User: The target is 50S ribosomal protein L7/L12 from unclassified Spirulinaceae.

Target sequence: MASVKVLAIVEQLKTLTLAETTELITLIETTFGVNVAPLQLKLQPPANPLTADLTSKTFAVVLEAVPTNKQAAALQIVWHASGSSLKQAKTLVQSLPSTIQAAVTFEEARTLKHRLESFGAKVTLQAAG

Starting minibinder sequence: PTRSQRLFEEAIRHLRRIAEVQAEMEEVGPDDPLLQRLLSDNLERAGRALFAAMEAYDEEQNS

This is the structural model for those sequences.
């Protein structure tokens, strides 16, 4: 059986406020001497070498339609993909058609399109050049 | 870095994700139940990931 303390900690974490959770993180880092920086997901350098940049086309991902019962799923993906606040992402989903990514590689655009279409959304990829 | 150290750091990253979701919940406020539900689902997922990482860490410490 998993540790009883681990289970209790997780249950209590669900009830914590933002301030309490932030304080907990600080205390854990201080107590254990751990240097846990925020996950550094900055805009990565191109995974491909310079040659890929010269041959790659810039693509835009346009969300055309979302099933009424899947708006939350679409919003989750748009929020992550657009890099916007959640409120701004909601505006994008409510004002379709909306461009949710403006300048990405074909691979990134295709992956996002596939994710959105998996729950029935209608997505168009447009080459920007 | 040992496997135990990587697991502990993974758990802390999930805890930070929980804080990030809570910050969005406060930013959104209580007036949008759709957004609050989406954030609650994200919080639950992050909590489950934290539990899995902590359980794996505890198991590694006891082996």
């Amino acid at each position: 059986m998993a540790s009883v303390k681990v289970l209790a900690i997780v249950e209590q974490l669900k009830t914590l406020t933002l301030a309490e959770t932030t304080e907990l993180i600080t205390l854990i880092e201080t107590t254990f001497g751990v240097n846990v920086a925020p996950l550094q997901l900055k805009l990565q350098p191109p995974a491909n070498p310079l040659t890929a940049d010269l041959t790659s086309k810039t693509f835009a991902v346009v969300l055309e339609a979302v099933p009424t019962n899947k708006q939350a799923a679409a919003l989750q993906i748009v929020w992550h993909a657009s890099g916007s606040s959640l409120k701004q992402a909601k505006t994008l989903v409510q004002s379709l058609p909306s461009t949710i990514q403006a300048a990405v590689t074909f691979e990134e655009a295709r992956t996002l399109k596939h994710r959105l279409e998996s729950f029935g959304a209608k997505v168009t990829l447009q080459a920007a050049g | 870095p040992t496997r135990s150290q990587r697991l502990f750091e993974e758990a802390i990253r999930h805890l930070r994700r929980i804080a990030e979701v809570q910050a969005e919940m406060e930013e959104v406020g209580p007036d949008d139940p759709l957004l609050q539900r989406l954030l609650s689902d994200n919080l639950e997922r992050a909590g489950r990931a934290l539990f899995a990482a902590m359980e794996a860490y505890d198991e590694e410490q006891n082996s």

All structures and outcomes here are computed predictions, with no experimental confirmation.

Suppose the binder takes E27A in helix 1 and N42Y in helix 2. Would that be an upgrade for binding?

Expert: The starting design, our template, has no reliable placement on the target, so what its Glu27 and Asn42 touch is unknown. The prediction is a downgrade. The variant loses a charge and gains an aromatic ring, but it cannot be placed either, so contacts offer no explanation.

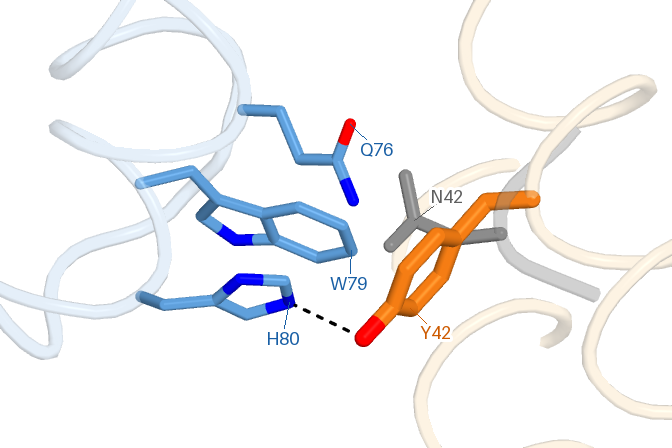
N42Y with target Gln76, Trp79 and His80, showing the old side chain in gray, the new one in orange and target residues in blue. These views use one predicted model apiece and draw its polar contacts as dashes; a bond that most other predictions lack is treated as absent in the text.

User: Do N42G and G47A, both in helix 2, make this a better binder?

Expert: No, it is predicted to be a worse one, and the template stays. Glycine tends to loosen a helix and alanine to steady it, but these opposing changes arrive together and their effects cannot be separated.

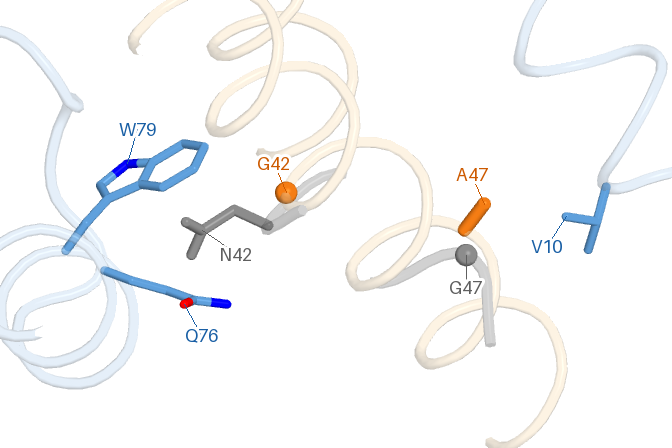
N42G and G47A with target Val10, Gln76 and Trp79.

User: Should the variant with E9W and E27Q in helix 1 bind worse than the template?

Expert: No, it is expected to bind about the same, so neither change is kept. Replacing two negative charges with a large ring and a neutral amide leaves the binding mode unresolved.

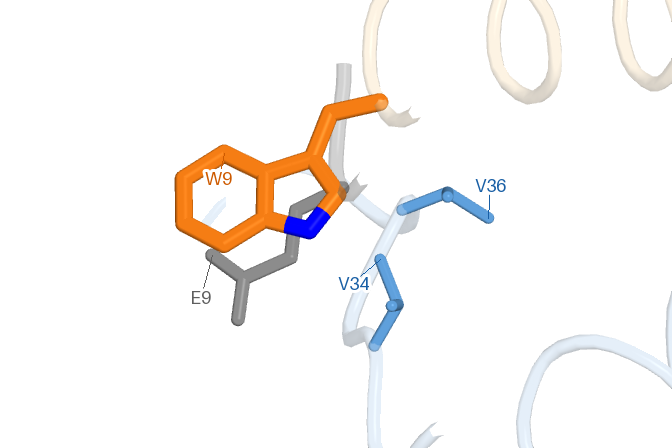
E9W with target Val34 and Val36.

User: Do L35M and E55M in helix 2 strengthen or weaken the complex?

Expert: They weaken the modelled complex. Flexible, nonpolar methionine replaces both a branched side chain and an acidic one, and there are no dependable contacts to show which matters.

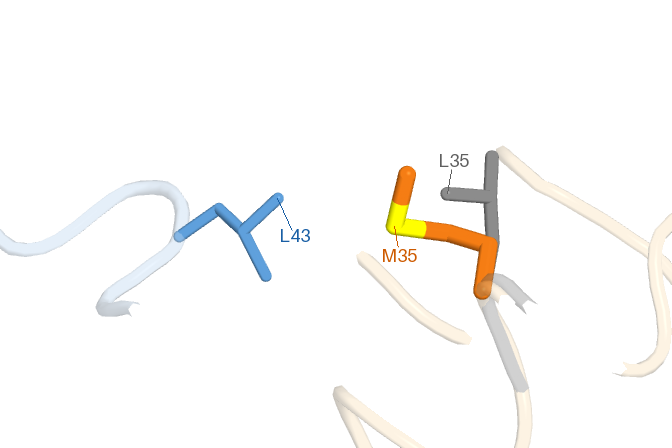
L35M with target Leu43, the old binder overlaid on the new pose.

User: Determine whether F8Y in helix 1, together with L35M, retains, exceeds or falls short of the template's binding.

Expert: Its predicted binding falls short. Both variants carrying L35M lose ground, which casts suspicion on that change, though the hydroxyl added to the binder's Phe8 could also contribute.

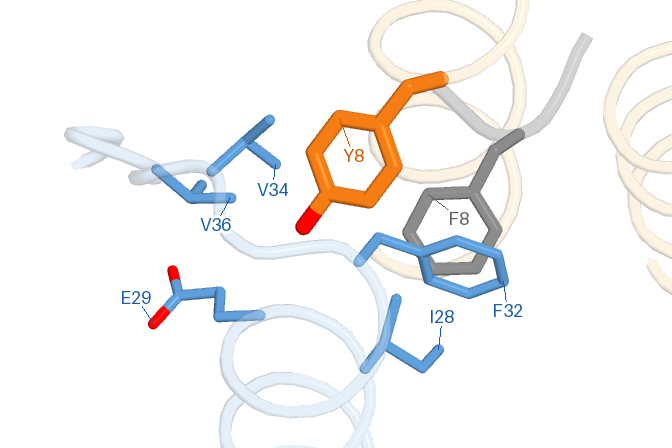
F8Y with target Ile28, Glu29, Phe32, Val34 and Val36.

User: Would swapping in L38Y and E44V on helix 2 be an upgrade?

Expert: No, a predicted downgrade. The binder's Leu38 becomes a bulkier aromatic, and its Glu44 becomes a beta-branched residue less suited to a helix. Either could be costly, but the docking is too uncertain to tell.

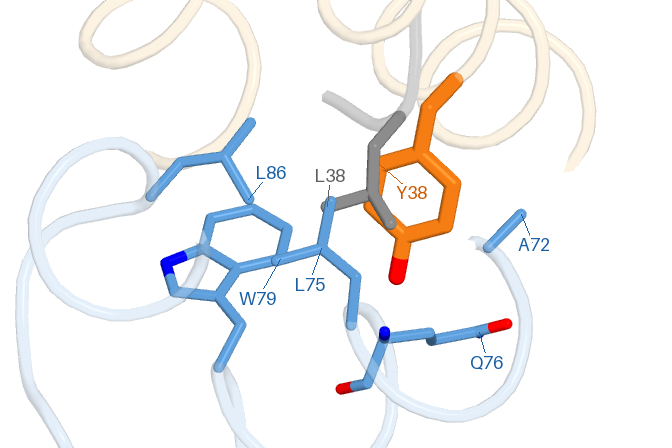
L38Y with target Ala72, Leu75, Gln76, Trp79 and Leu86.

User: Is the binder better with D32E in its loop and E44H in helix 2?

Expert: No, it is computed to be no different, and the template stands. The loop keeps its negative charge on a longer side chain while the helix loses one, and no clear arrangement on the target emerges.

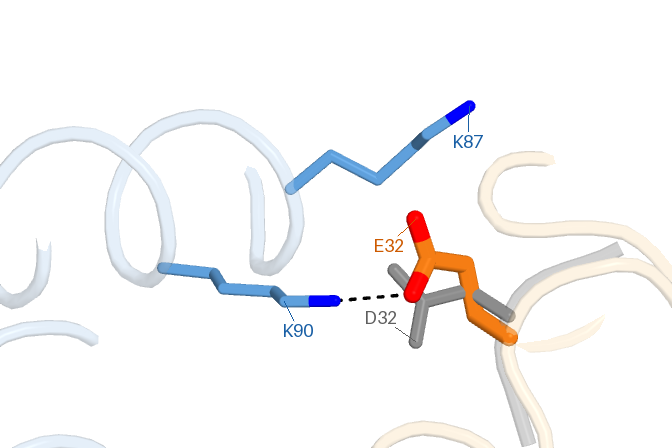
D32E with target Lys87 and Lys90.

User: Should A19L in helix 1 with N42T in helix 2 bind worse than the template?

Expert: Yes, worse in the prediction. Leucine adds bulk, and threonine branches close to the backbone. Each replacement of Asn42 on this template has accompanied a loss, but always alongside another change, so the cause remains open.

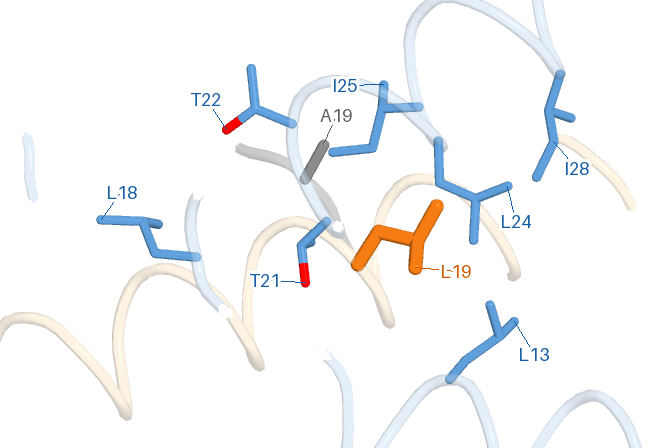
A19L with target residues including Leu18, Thr21, Leu24 and Ile25.

User: Do R16H in helix 1 and F51D in helix 2 strengthen or weaken the complex?

Expert: They are predicted to do neither. Turning the binder's Phe51 into a small acid is chemically drastic, but a tie between two poorly placed designs says little about what that ring can contribute.

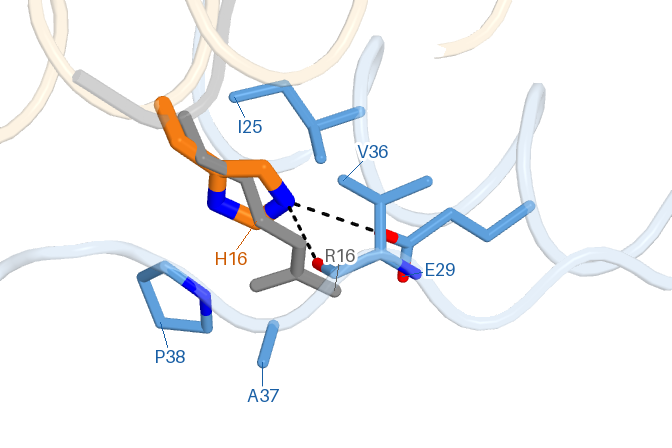
R16H with target Ile25, Glu29, Val36, Ala37 and Pro38.

User: Does the variant with R13I and L15I in helix 1 retain, exceed or fall short of the template's binding?

Expert: It retains the predicted binding without displacing the template. The helix loses a positive charge and has a nonpolar side chain reshaped, and its partners on the target remain unclear.

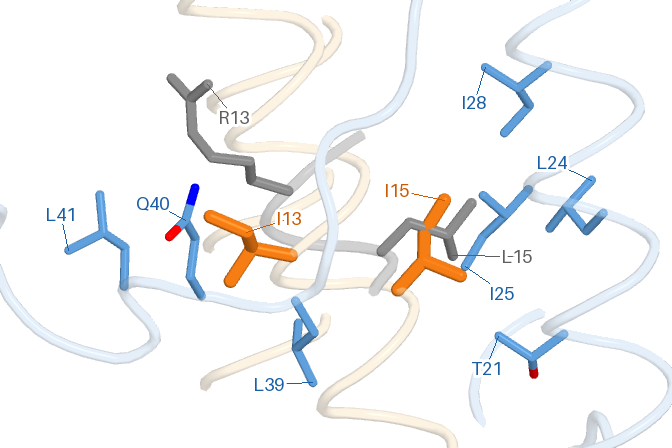
L15I and R13I with target residues including Thr21, Ile25, Leu39 and Leu41.

User: Suppose E9L goes into helix 1 and F51M into helix 2. Is that an upgrade?

Expert: No, the prediction is more of a wash. Leucine adds nonpolar surface and methionine puts a flexible chain in place of a ring, yet the binder still finds no definite site.

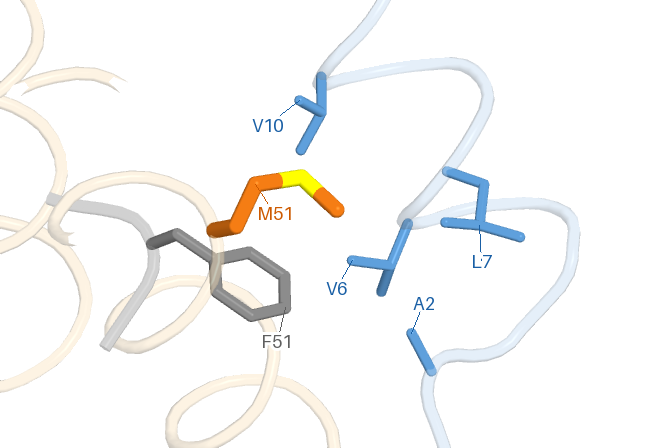
F51M with target Ala2, Val6, Leu7 and Val10.

User: Do E9V and F51V, at those same positions, make a better binder?

Expert: No, its expected binding is no different. Binder positions 9 and 51 have now taken quite varied side chains with little net effect, and none of these is carried forward.

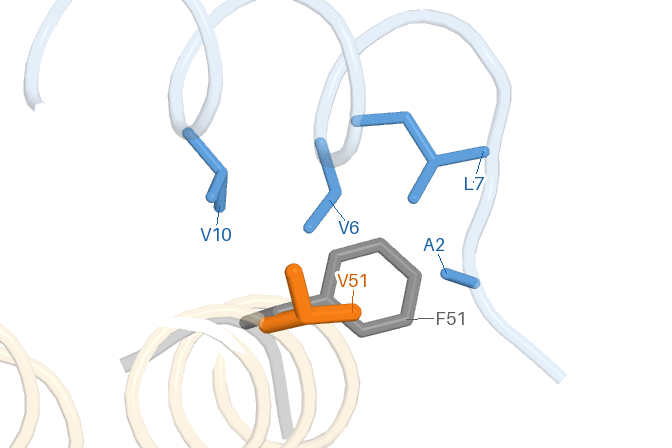
F51V with target Ala2, Val6, Leu7 and Val10.

User: Should E44S with G47W, both in helix 2, bind worse than the template?

Expert: No, about the same by prediction. Even putting the largest side chain where the binder has a glycine, with a small serine one turn away, yields no trustworthy interface.

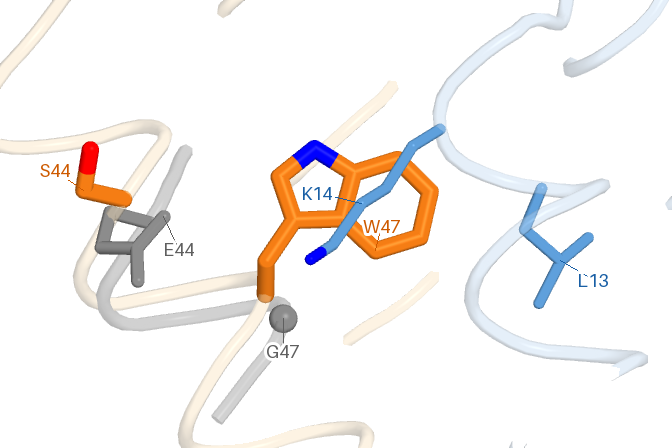
G47W and E44S with target Leu13 and Lys14.

User: Is the complex stronger or weaker with D32E in the loop and L35E in helix 2?

Expert: Weaker, as modelled. D32E also appears in a neutral variant, so the charge replacing the binder's Leu35 is the likelier cause, although neither change is isolated and no contacts confirm it.

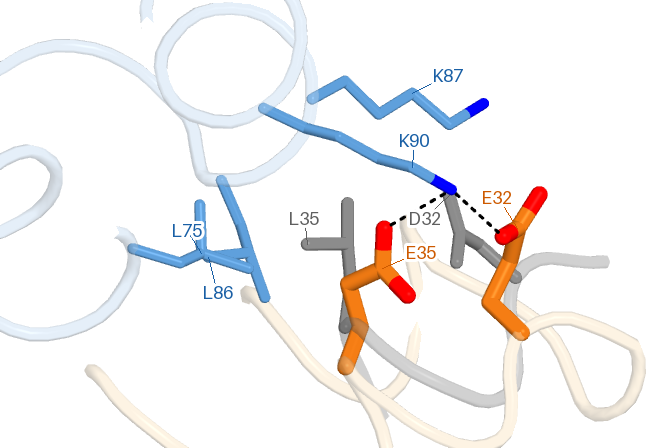
L35E and D32E with target Leu75, Leu86, Lys87 and Lys90.

User: Determine whether L35S with R45W, both in helix 2, retains, exceeds or falls short of the template's binding.

Expert: It is predicted to fall short. A nonpolar side chain becomes small and polar, and a positive one becomes aromatic. With the geometry in doubt, the loss has no clear structural explanation.

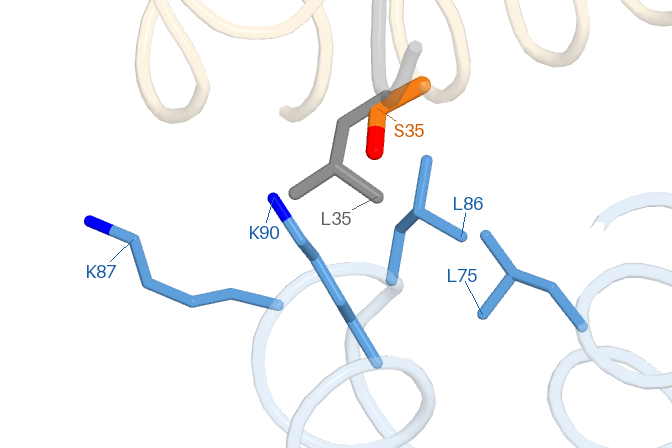
L35S with target Leu75, Leu86, Lys87 and Lys90.

User: Would F8K in helix 1 and L35D in helix 2 be an upgrade?

Expert: No, a computed downgrade, so the starting design remains the template. Both changes trade hydrophobic surface for charge, which may leave less to bury against the target, but no reliable contacts support that guess.

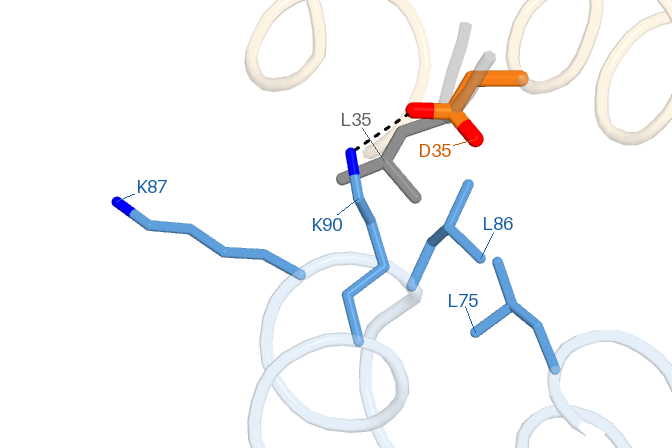
L35D with target Leu75, Leu86, Lys87 and Lys90.

User: Do R16K in helix 1 and L43Q in helix 2 make this a better binder?

Expert: The template's Arg16 and Leu43 have no assignable partners. The variant is predicted to be a far better binder, and it becomes the new template.

The binder now takes a well-defined position. Its Lys16 lies against target Ile25 and hydrogen-bonds to the backbone of target Val36, while its Gln43 rests against target Lys14. Lysine plausibly suits this spot because its carbon chain can cover a nonpolar residue while its amine reaches a backbone carbonyl. Glutamine may be a more compatible neighbor than leucine for the target's charged lysine. The changes come together, so neither can take the credit alone.

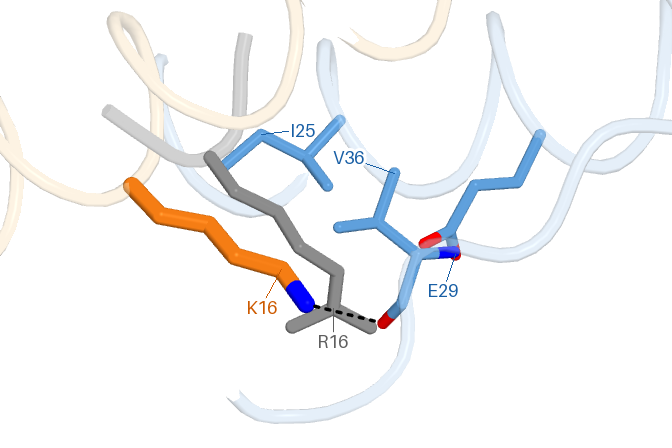
R16K with target Ile25, Glu29 and Val36, the old binder overlaid on the new pose.

User: Should the variant adding L35D and N42Y in helix 2 bind worse than this new template?

Expert: In the template, binder Leu35 sits against target Leu86 and Lys90, and binder Asn42 hydrogen-bonds to target Gln76. The variant is expected to bind better, so both changes join the template.

Binder Asp35 gives up target Leu86 but stays against Lys90, now forming a salt bridge with it. Binder Tyr42 trades the hydrogen bond for packing against target Gln76 and Trp79. Elsewhere, binder Glu24 gains a salt bridge to target Lys90, binder Glu26 meets target Leu18, and binder Arg45 hydrogen-bonds to target Gln76. The gain may come from charge pairing, the ring's broader surface and these wider adjustments.

Both changes also appear, with other partners, in losing variants of the starting design. Their value probably depends on the accompanying changes, or on the binder already being well seated.

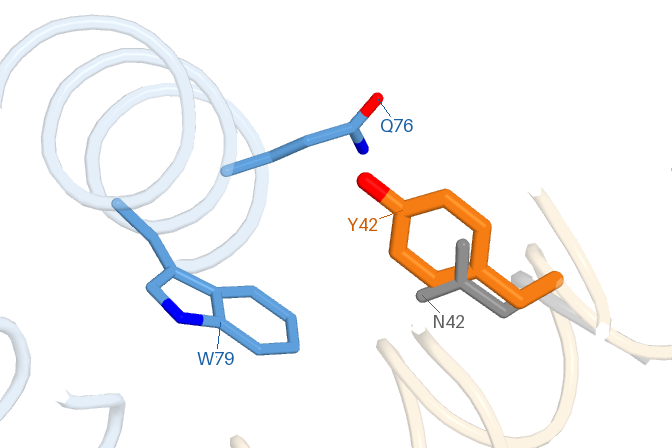
N42Y with target Gln76 and Trp79.

User: Do E20I in helix 1 and L38V in helix 2 strengthen or weaken the complex?

Expert: In the template, binder Glu20 leans on target Trp79, and binder Leu38 touches target Leu75, Gln76, Trp79 and Leu86. The changes strengthen the predicted complex, and both are kept.

Binder Ile20 still meets target Trp79, and a hydrocarbon side chain probably suits that ring better than a carboxylate, which is costly to shield from water. The smaller binder Val38 touches only target Gln76. That reduced contact does not explain a gain: valine might relieve crowding, or it might be a cost that isoleucine outweighs.

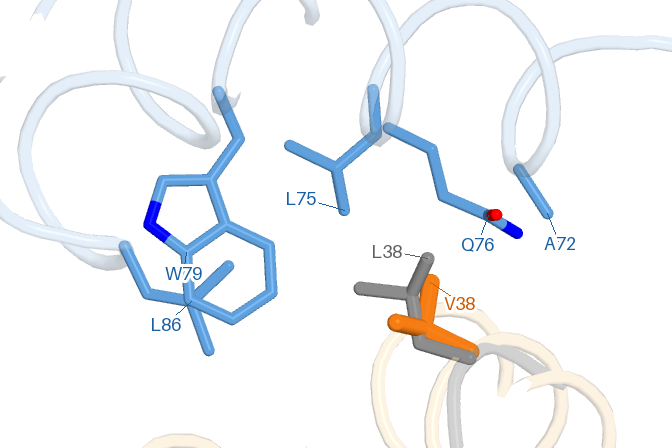
L38V with target Ala72, Leu75, Gln76, Trp79 and Leu86.

User: Which design is best overall, and what does this target want from a binder?

Expert: The best carries R16K, E20I, L35D, L38V, N42Y and L43Q. It has a confidently modelled interface and is predicted to bind far better than the start.

Final sequence: PTRSQRLFEEAIRHLKRIAIVQAEMEEVGPDDPLDQRVLSDYQERAGRALFAAMEAYDEEQNS

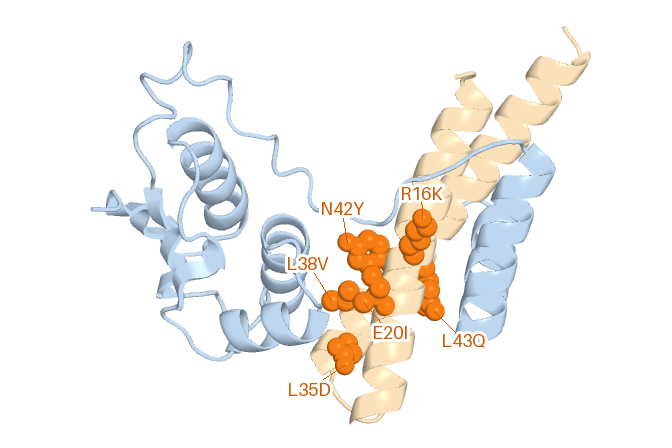
The whole final complex, with the target pale blue, the binder pale orange and side chains that differ from the start as orange spheres.

The predictions favor a binder that covers the target's hydrophobic N-terminal region with nonpolar side chains. Binder Phe8, Ile12 and Leu15 lie along a patch that includes target Leu24, Ile25, Ile28, Phe32, Val34 and Val36, while binder Leu50 and Phe51 cover target Val6, Ile9 and Leu13. These roles rest on the final structure alone. The largest predicted gain comes with lysine at binder position 16, reaching the backbone of target Val36, together with glutamine at 43, beside target Lys14.

Around target Trp79 and Gln76, the predictions favor isoleucine at binder position 20 paired with valine at 38. Binder Tyr42 ends up touching only target Gln76, to which binder Asp41 and Arg45 make hydrogen bonds. Acidic side chains suit the target's nearby lysines: binder Glu24, Asp32 and Asp35 pair with target Lys90, and Glu24 also reaches target Lys87.

As for what to avoid, the predictions tentatively argue against an acid at binder position 20, facing target Trp79, and against a charge at position 8, facing the hydrophobic patch. Changes at binder positions 35 and 42 accompany losses while the binder lacks a defined site, so aspartate and tyrosine are favored there only as a pair, with Lys16 and Gln43 already in the binder.